Side-chain changes in a minibinder against a bacterial nucleotidyltransferase domain

A tryptophan on a beta strand is the landmark of this site, with a phenylalanine and a cluster of aspartates nearby. The target is a bacterial polymerase beta nucleotidyltransferase domain-containing protein, and the binder is an 84-residue helical minibinder. Every structure and binding outcome here is computed rather than measured.

Target sequence: MPEPSSSSASVRFLDRERVLASIQLAAAQAAQCSGVRAIYLFGSFAHGIPTPRSDADILVVIADDADREQARMCCLRAFESVPVPVDLFVWTESEVAGSLSSGRGLPATVLRQAIQLR

Starting binder: MGAIRRARALARAPRVDREEYLGLLREFARLMRRGRISFEDAEEAKEDMRRVFYMAMAQGLESPEIDDVYWDFKQAFDPVDRAQ

A model of the two together, with the target as the first chain:
């Protein structure tokens, strides 16, 4: 007997897993970019309910002496294969520490519930 | 609404105007929080502002200041990302 097949619910679950797998692969590639110290996934794909219109929200932490623009471009190339739009946020270690210390800014807002990919 | 037209113009420009972008992000967040924007206009603004963020990434303009303001804008429109 054929499975209860190919419903839209089944397709949505498969698409989420495929997107997450591509994000993890991209993060492994991005971790090789010079100066990258950590990579986090946050937003809908990390702790919400993603929709077909959701983007992936990625925080890349780089060393303070890293070239931010070079790191951003390298990471963007790594995330090109991800099949949803990617919001890539690049912060230095000191910038992250400052955010956490003050309780303000993107890292302070998102890191408690983020998934560390690298 | 003037903000909507400015957002559309910004999304169509070849280069991102950083100061205009930051101002629009803040304005839309205020409009949404005060209930001063229709659902249809809010959805259009979300799409235009996301497109500009992507353009800024590609043009090397992304920064902590843009990131903070853009994320706050997204939360004004989609607070579900903050829920746990």
């Amino acid at each position: 007997m054929p499975e209860p097949s190919s419903s839209s619910a089944s397709v949505r679950f498969l698409d989420r897993e495929r997107v997450l797998a591509s994000i993890q692969l991209a993060a492994a590639q991005a971790a090789q970019c010079s100066g990258v110290r950590a990579i986090y996934l946050f937003g809908s794909f990390a702790h919400g309910i993603p929709t077909p219109r959701s983007d992936a929200d990625i925080l890349v932490v780089i060393a303070d002496d890293a070239d931010r623009e070079q790191a951003r471009m390298c990471c963007l190339r790594a995330f090109e294969s991800v099949p949803v739009p990617v919001d890539l946020f690049v912060w230095t270690e000191s910038e992250v520490a400052g955010s956490l210390s003050s309780g303000r800014g993107l890292p302070a807002t998102v890191l408690r519930q983020a998934i560390q990919l690298r | 609404m003037g903000a909507i037209r400015r957002a559309r113009a910004l999304a169509r420009a070849p280069r991102v105007d950083r100061e205009e972008y930051l101002g629009l992000l803040r304005e839309f967040a205020r409009l949404m929080r005060r209930g001063r924007i229709s659902f249809e206009d809010a959805e259009e603004a979300k799409e235009d502002m996301r497109r500009v963020f992507y353009m800024a990434m590609a043009q090397g303009l992304e920064s902590p200041e843009i990131d903070d303001v853009y994320w706050d804008f997204k939360q004004a429109f989609d607070p579900v990302d903050r829920a746990q």

In the starting model, the binder's fourth helix lays Pro64, Asp67 and Asp68 against target Trp91, while its third helix puts Phe53 on target Phe89. Each mutant is made from the parent sequence, meaning the best binder so far, and compared with it.

1. E62L, D68W and W71R replace a loop glutamate paired with target Arg72, an aspartate against target Trp91, and a tryptophan nestled among target Phe42, Asp57, Leu106 and Val110. Together they are predicted to hurt binding badly. No reliable pose emerges, so contacts cannot explain the loss, though arginine plausibly suits that largely hydrophobic patch poorly.

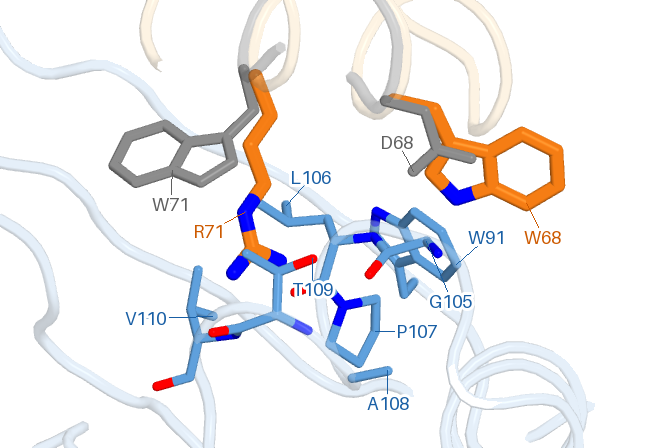
W71R and D68W laid onto the parent's pose, with old side chains gray, new ones orange and target residues, including Trp91, Leu106 and Val110, blue. The close-ups each come from a single predicted structure, whose polar contacts are dashed; the discussion ignores those that don't recur across predictions.

2. R50H, E62F and D81A change the same glutamate and two residues that only graze the target. This mutant is a predicted regression from the parent sequence. His50 hydrogen-bonds to target Asp87, while Phe62 rests on target Arg68, perhaps a poor trade for the glutamate's salt bridge and backbone hydrogen bond.

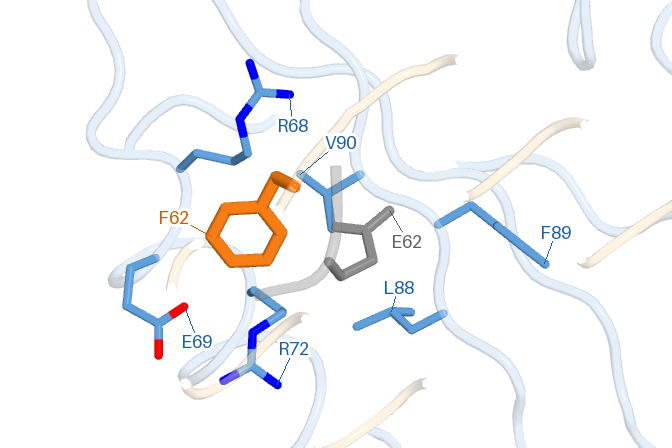
E62F with target Arg68, Arg72 and Val90.

3. Y54Q changes a helix 3 tyrosine that brushes target Val86. In silico, it should raise affinity. Gln54 hydrogen-bonds to target Asp87 and the Val86 backbone, so a flexible amide probably fits this strand better than the ring. Y54Q joins the parent sequence.

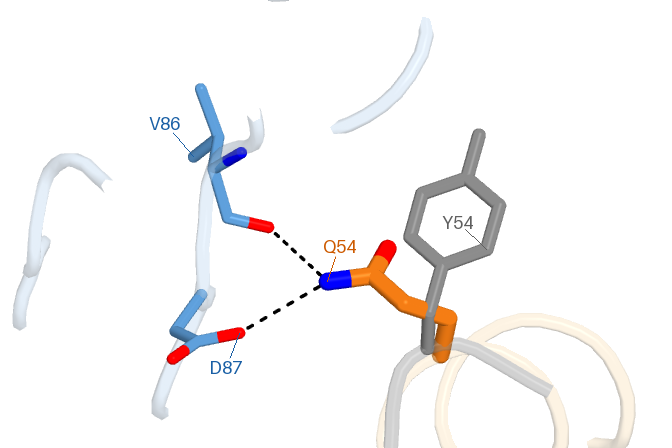
Y54Q with target Val86 and Asp87.

4. R50I, Q54E, V80A and D81N alter that hydrogen-bonding glutamine and three residues with little or no target contact. Here, predicted binding stays about where it was. None of the new side chains holds a contact, and binder Met57 shifts from target Leu76 and Leu88 to Arg72. The glutamine's bonds appear replaceable.

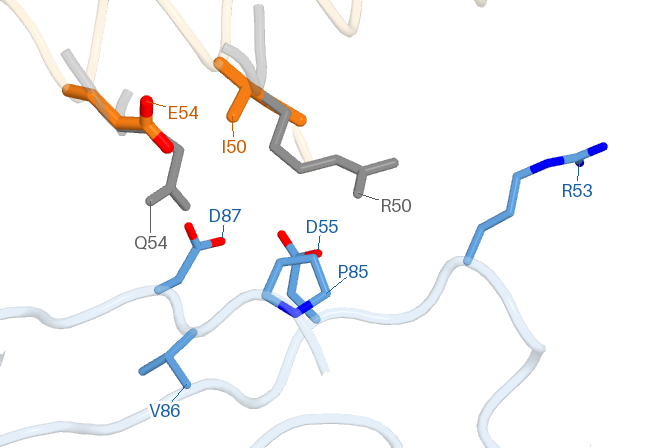
R50I and Q54E with target Asp55, Val86 and Asp87.

5. F53R, D68E, Y70Q and D81E replace two rings lying on target Asp87 and Phe89, the aspartate beside target Trp91, and another skimming target Ser44. This form is modelled to grip about as tightly. Arg53 gains a salt bridge to target Asp87, Gln70 keeps the hydrogen bond to it, and Glu68 still bonds to the target's Leu106 backbone. Preserving those roles likely explains the tolerance.

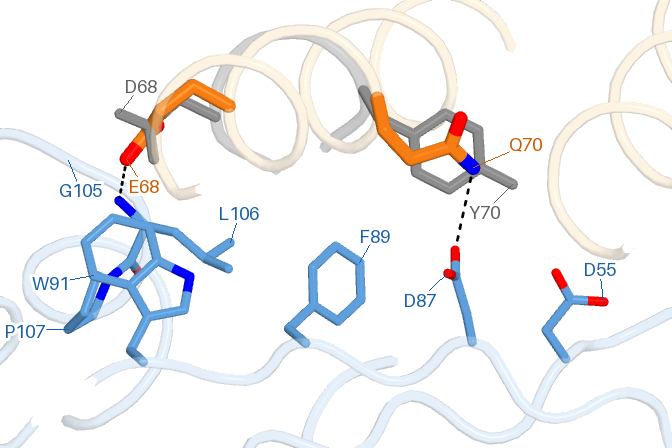
D68E and Y70Q with target Asp87, Phe89, Trp91 and Leu106.

6. R50V, V80L and R82M change an arginine lightly touching target Asp55 and Pro85, plus two helix 4 residues with no stable contact. The changes hurt predicted binding. None of the replacements engages the target, and binder Gln54 loses its hydrogen bonds. Mutant 4 lost those without penalty, so the cause is unclear.

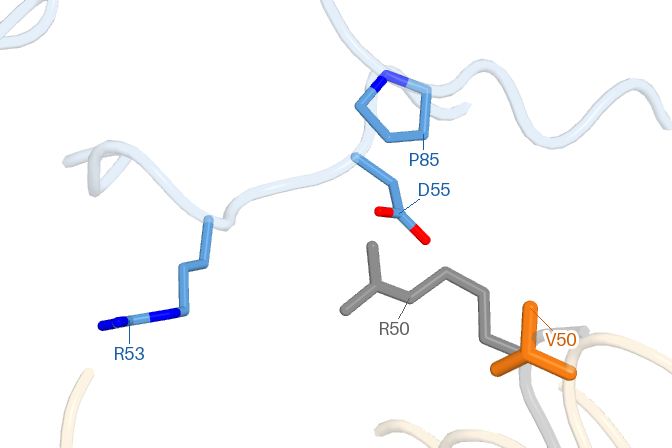
R50V with target Arg53, Asp55 and Pro85.

7. E47R reverses the charge of a helix 3 residue with no lasting target contact. The prediction is essentially no change from the parent sequence. Arg47 finds no partner either, which probably explains it, although binder Val80 now touches target Gly43 and His47.

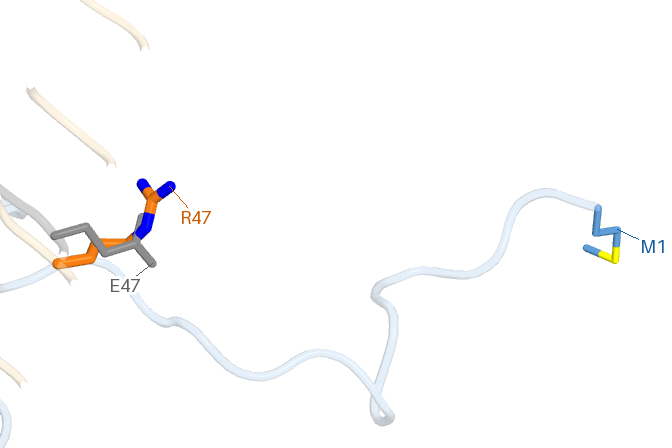
E47R with target Met1.

8. R50P, F53L, Q54R and R82K change three helix 3 residues facing the target's Pro85 to Phe89 stretch, plus the unengaged Arg82. In silico, they should lower affinity sharply. None of the four holds a contact afterwards. Proline may distort the helix, though its effect cannot be separated from losing the ring and the amide.

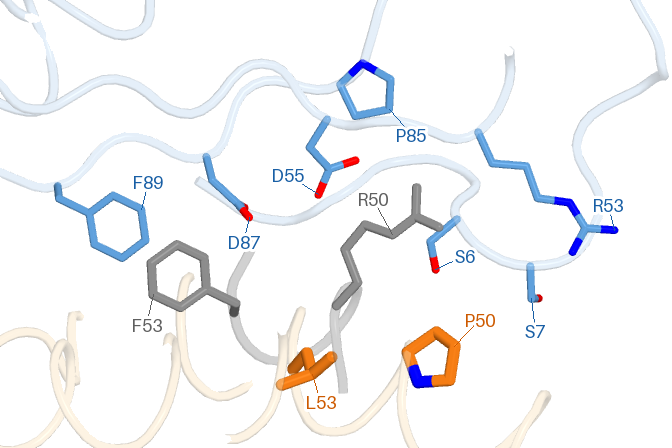
F53L and R50P with target Asp55, Pro85, Asp87 and Phe89.

9. G60W replaces a loop glycine just within reach of target Glu69 and Arg72. With this change, predicted binding gets worse. The tryptophan merely brushes Glu69, while binder Phe53 and Gln54 lose contact with target Asp87. The loop may need a small residue or glycine's backbone freedom.

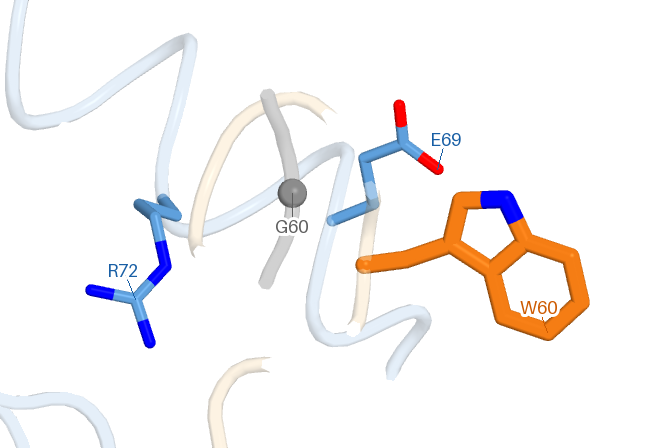
G60W with target Glu69 and Arg72.

10. G60M, E62Y, D81P and R82K alter that glycine, the glutamate paired with target Arg72, and two barely engaged residues ending helix 4. This form is expected to grip less tightly. Met60 leans on target Glu69 and Tyr62 on target Arg68 and Arg72, but the salt bridge and binder Gln54's hydrogen bonds disappear. Loop bulk and a helical proline are both suspects.

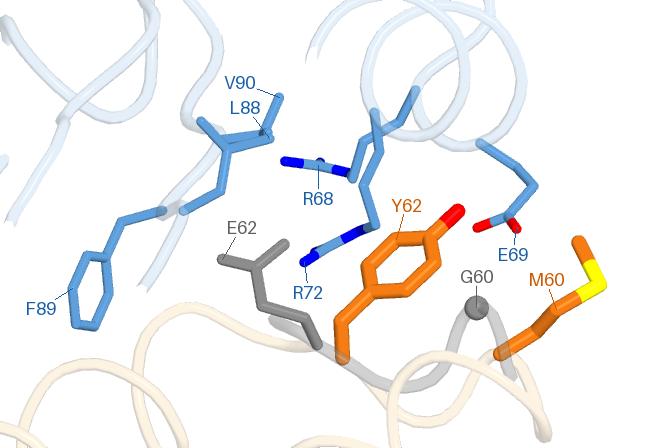
E62Y and G60M with target Arg68, Glu69 and Arg72.

11. F53Y, G60N, E62R and R82K change the ring on target Asp87 and Phe89, both loop positions near target Arg72, and the free Arg82. The set is roughly neutral for predicted binding. Tyr53 stays on target Phe89, Asn60 makes no firm contact, and Arg62 pairs with target Glu95, perhaps offsetting its closeness to the like-charged target Arg68.

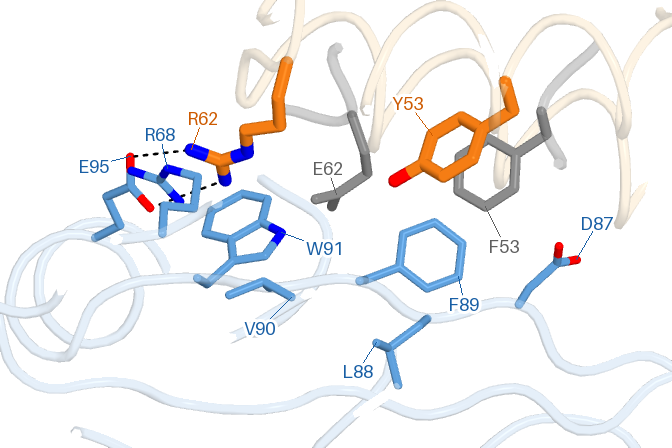
E62R and F53Y with target Arg68, Phe89 and Glu95.

12. M1S, M57G and E62A trim the free N-terminal residue, a methionine on target Leu76 and Leu88, and the glutamate bridging to target Arg72. This mutant is a predicted improvement and becomes the parent sequence. Gly57 and Ala62 only skim the target, and binder Arg50 takes over the target's Val86 backbone as Gln54 lets go. The contacts do not readily explain the gain, though smaller side chains may let helix 3 settle differently.

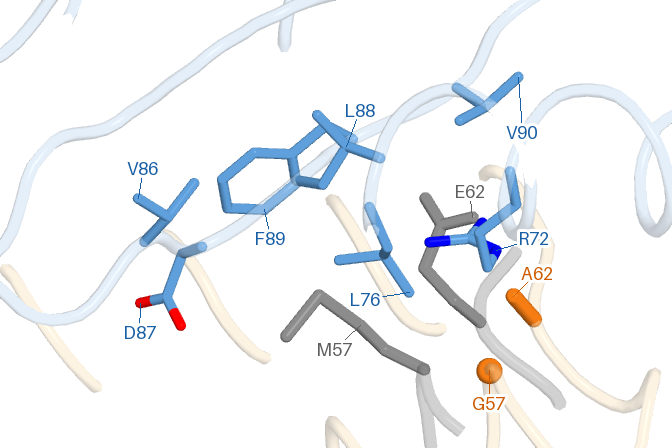
E62A and M57G with target Arg72, Leu76 and Leu88.

13. F28L, R30E, E43V and D78E change three residues without stable target contacts and Glu43, which forms a salt bridge with target Arg53. In silico, they should raise affinity, and all four carry forward. Binder Val43 and Phe39 now lie against that arginine, while binder Lys46 bonds to its backbone and pairs with target Asp55. Enclosing the arginine may be worth more than an exposed ion pair, but no mutant isolates E43V.

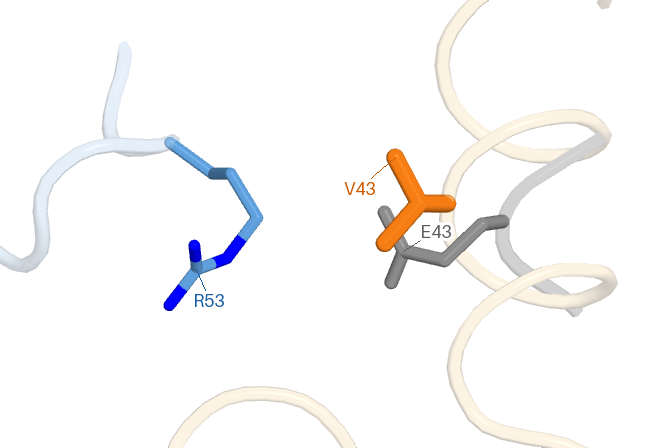
E43V with target Arg53.

14. R50M, F53T and D67L replace an arginine now bridging target Asp55 and Asp87, the ring on target Phe89, and an aspartate hydrogen-bonded to target Trp91. This time, predicted binding gets much worse. Met50 only rests on target Asp55, Thr53 loses contact, and Leu67 keeps the packing without the hydrogen bond. Removing charge pairing and ring packing together is the likely cost.

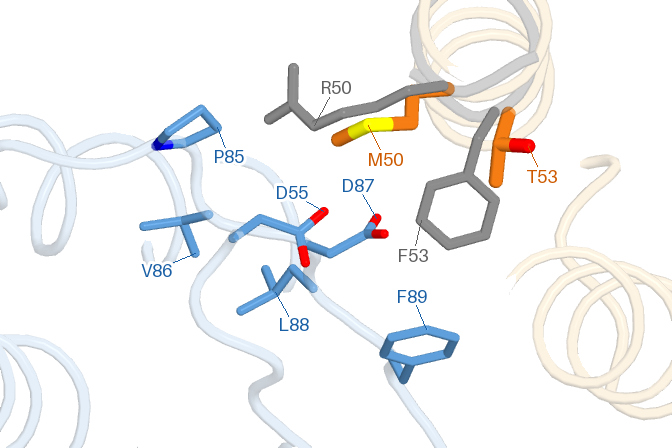
R50M and F53T with target Asp55, Asp87 and Phe89.

15. G60L, D81N and R82L change the glycine near target Glu69, an aspartate now engaging target Thr51 and Arg53, and an arginine bonded to the target's Ile49 backbone. This form is predicted to grip less tightly. Leu60 meets target Glu69 and Asn81 still bonds to target Thr51, but the Arg53 salt bridge and Ile49 bond are gone. Those losses or the bulkier loop could be responsible.

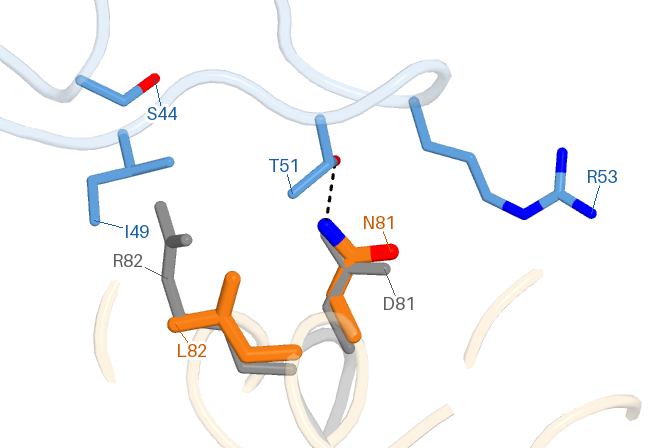
D81N and R82L with target Ile49, Thr51 and Arg53.

16. V43Y, R50W, F53Y and R82Y replace the residues contacting target Arg53, the Asp55 and Asp87 pair, Phe89 and Ile49, respectively. The changes hurt predicted binding severely. Tyr43 and Tyr53 keep their main partners, and Trp50 hydrogen-bonds to target Asp87 but cannot form salt bridges. Tyr82 disengages and binder Asp81 loses its hold on target Thr51, so the damage probably spans two patches.

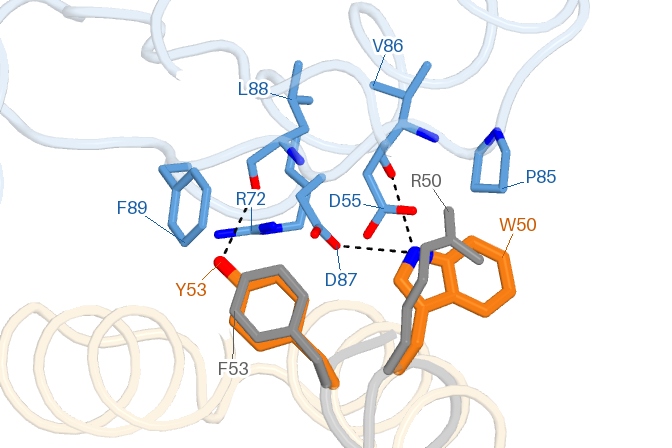
R50W and F53Y with target Asp55, Pro85, Asp87 and Phe89.

The best design overall is mutant 13, predicted to bind far better than the start. It carries M1S, F28L, R30E, E43V, Y54Q, M57G, E62A and D78E.

Final binder: SGAIRRARALARAPRVDREEYLGLLRELAELMRRGRISFEDAVEAKEDMRRVFQMAGAQGLASPEIDDVYWDFKQAFEPVDRAQ

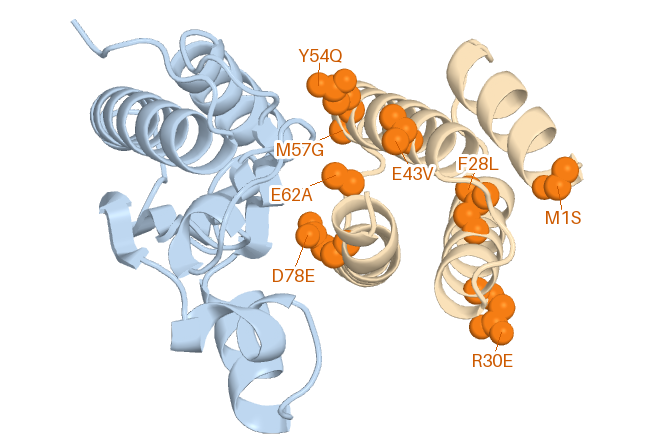
The final complex, with the target pale blue, the binder pale orange and side chains that differ from the start as orange spheres.

For this target, the predictions favor positive charge over the aspartate cluster: binder Lys46, Arg50 and Lys74 between them pair with target Asp55, Asp57 and Asp87. They favor rings at binder 53 and 70 over target Phe89, although Arg53 and Gln70 are tolerated in a mutant where both engage target Asp87. Binder Trp71 covers the hydrophobic patch, and Pro64, Asp67 and an acidic residue at 68 surround target Trp91. At the target's Ile49 to Arg53 loop, the preferred arrangement is nonpolar packing from binder Phe39 and Val43 with polar contacts from Asp81 and Arg82.

The models also favor small residues at binder 57, 60 and 62. They argue against bulky hydrophobes at 60 or 62, proline within the contact helices, charge at 71, and replacing Arg50 or Arg82 once they are engaged. Most of this evidence comes from combined changes, so it is firmer for each patch than for any single residue.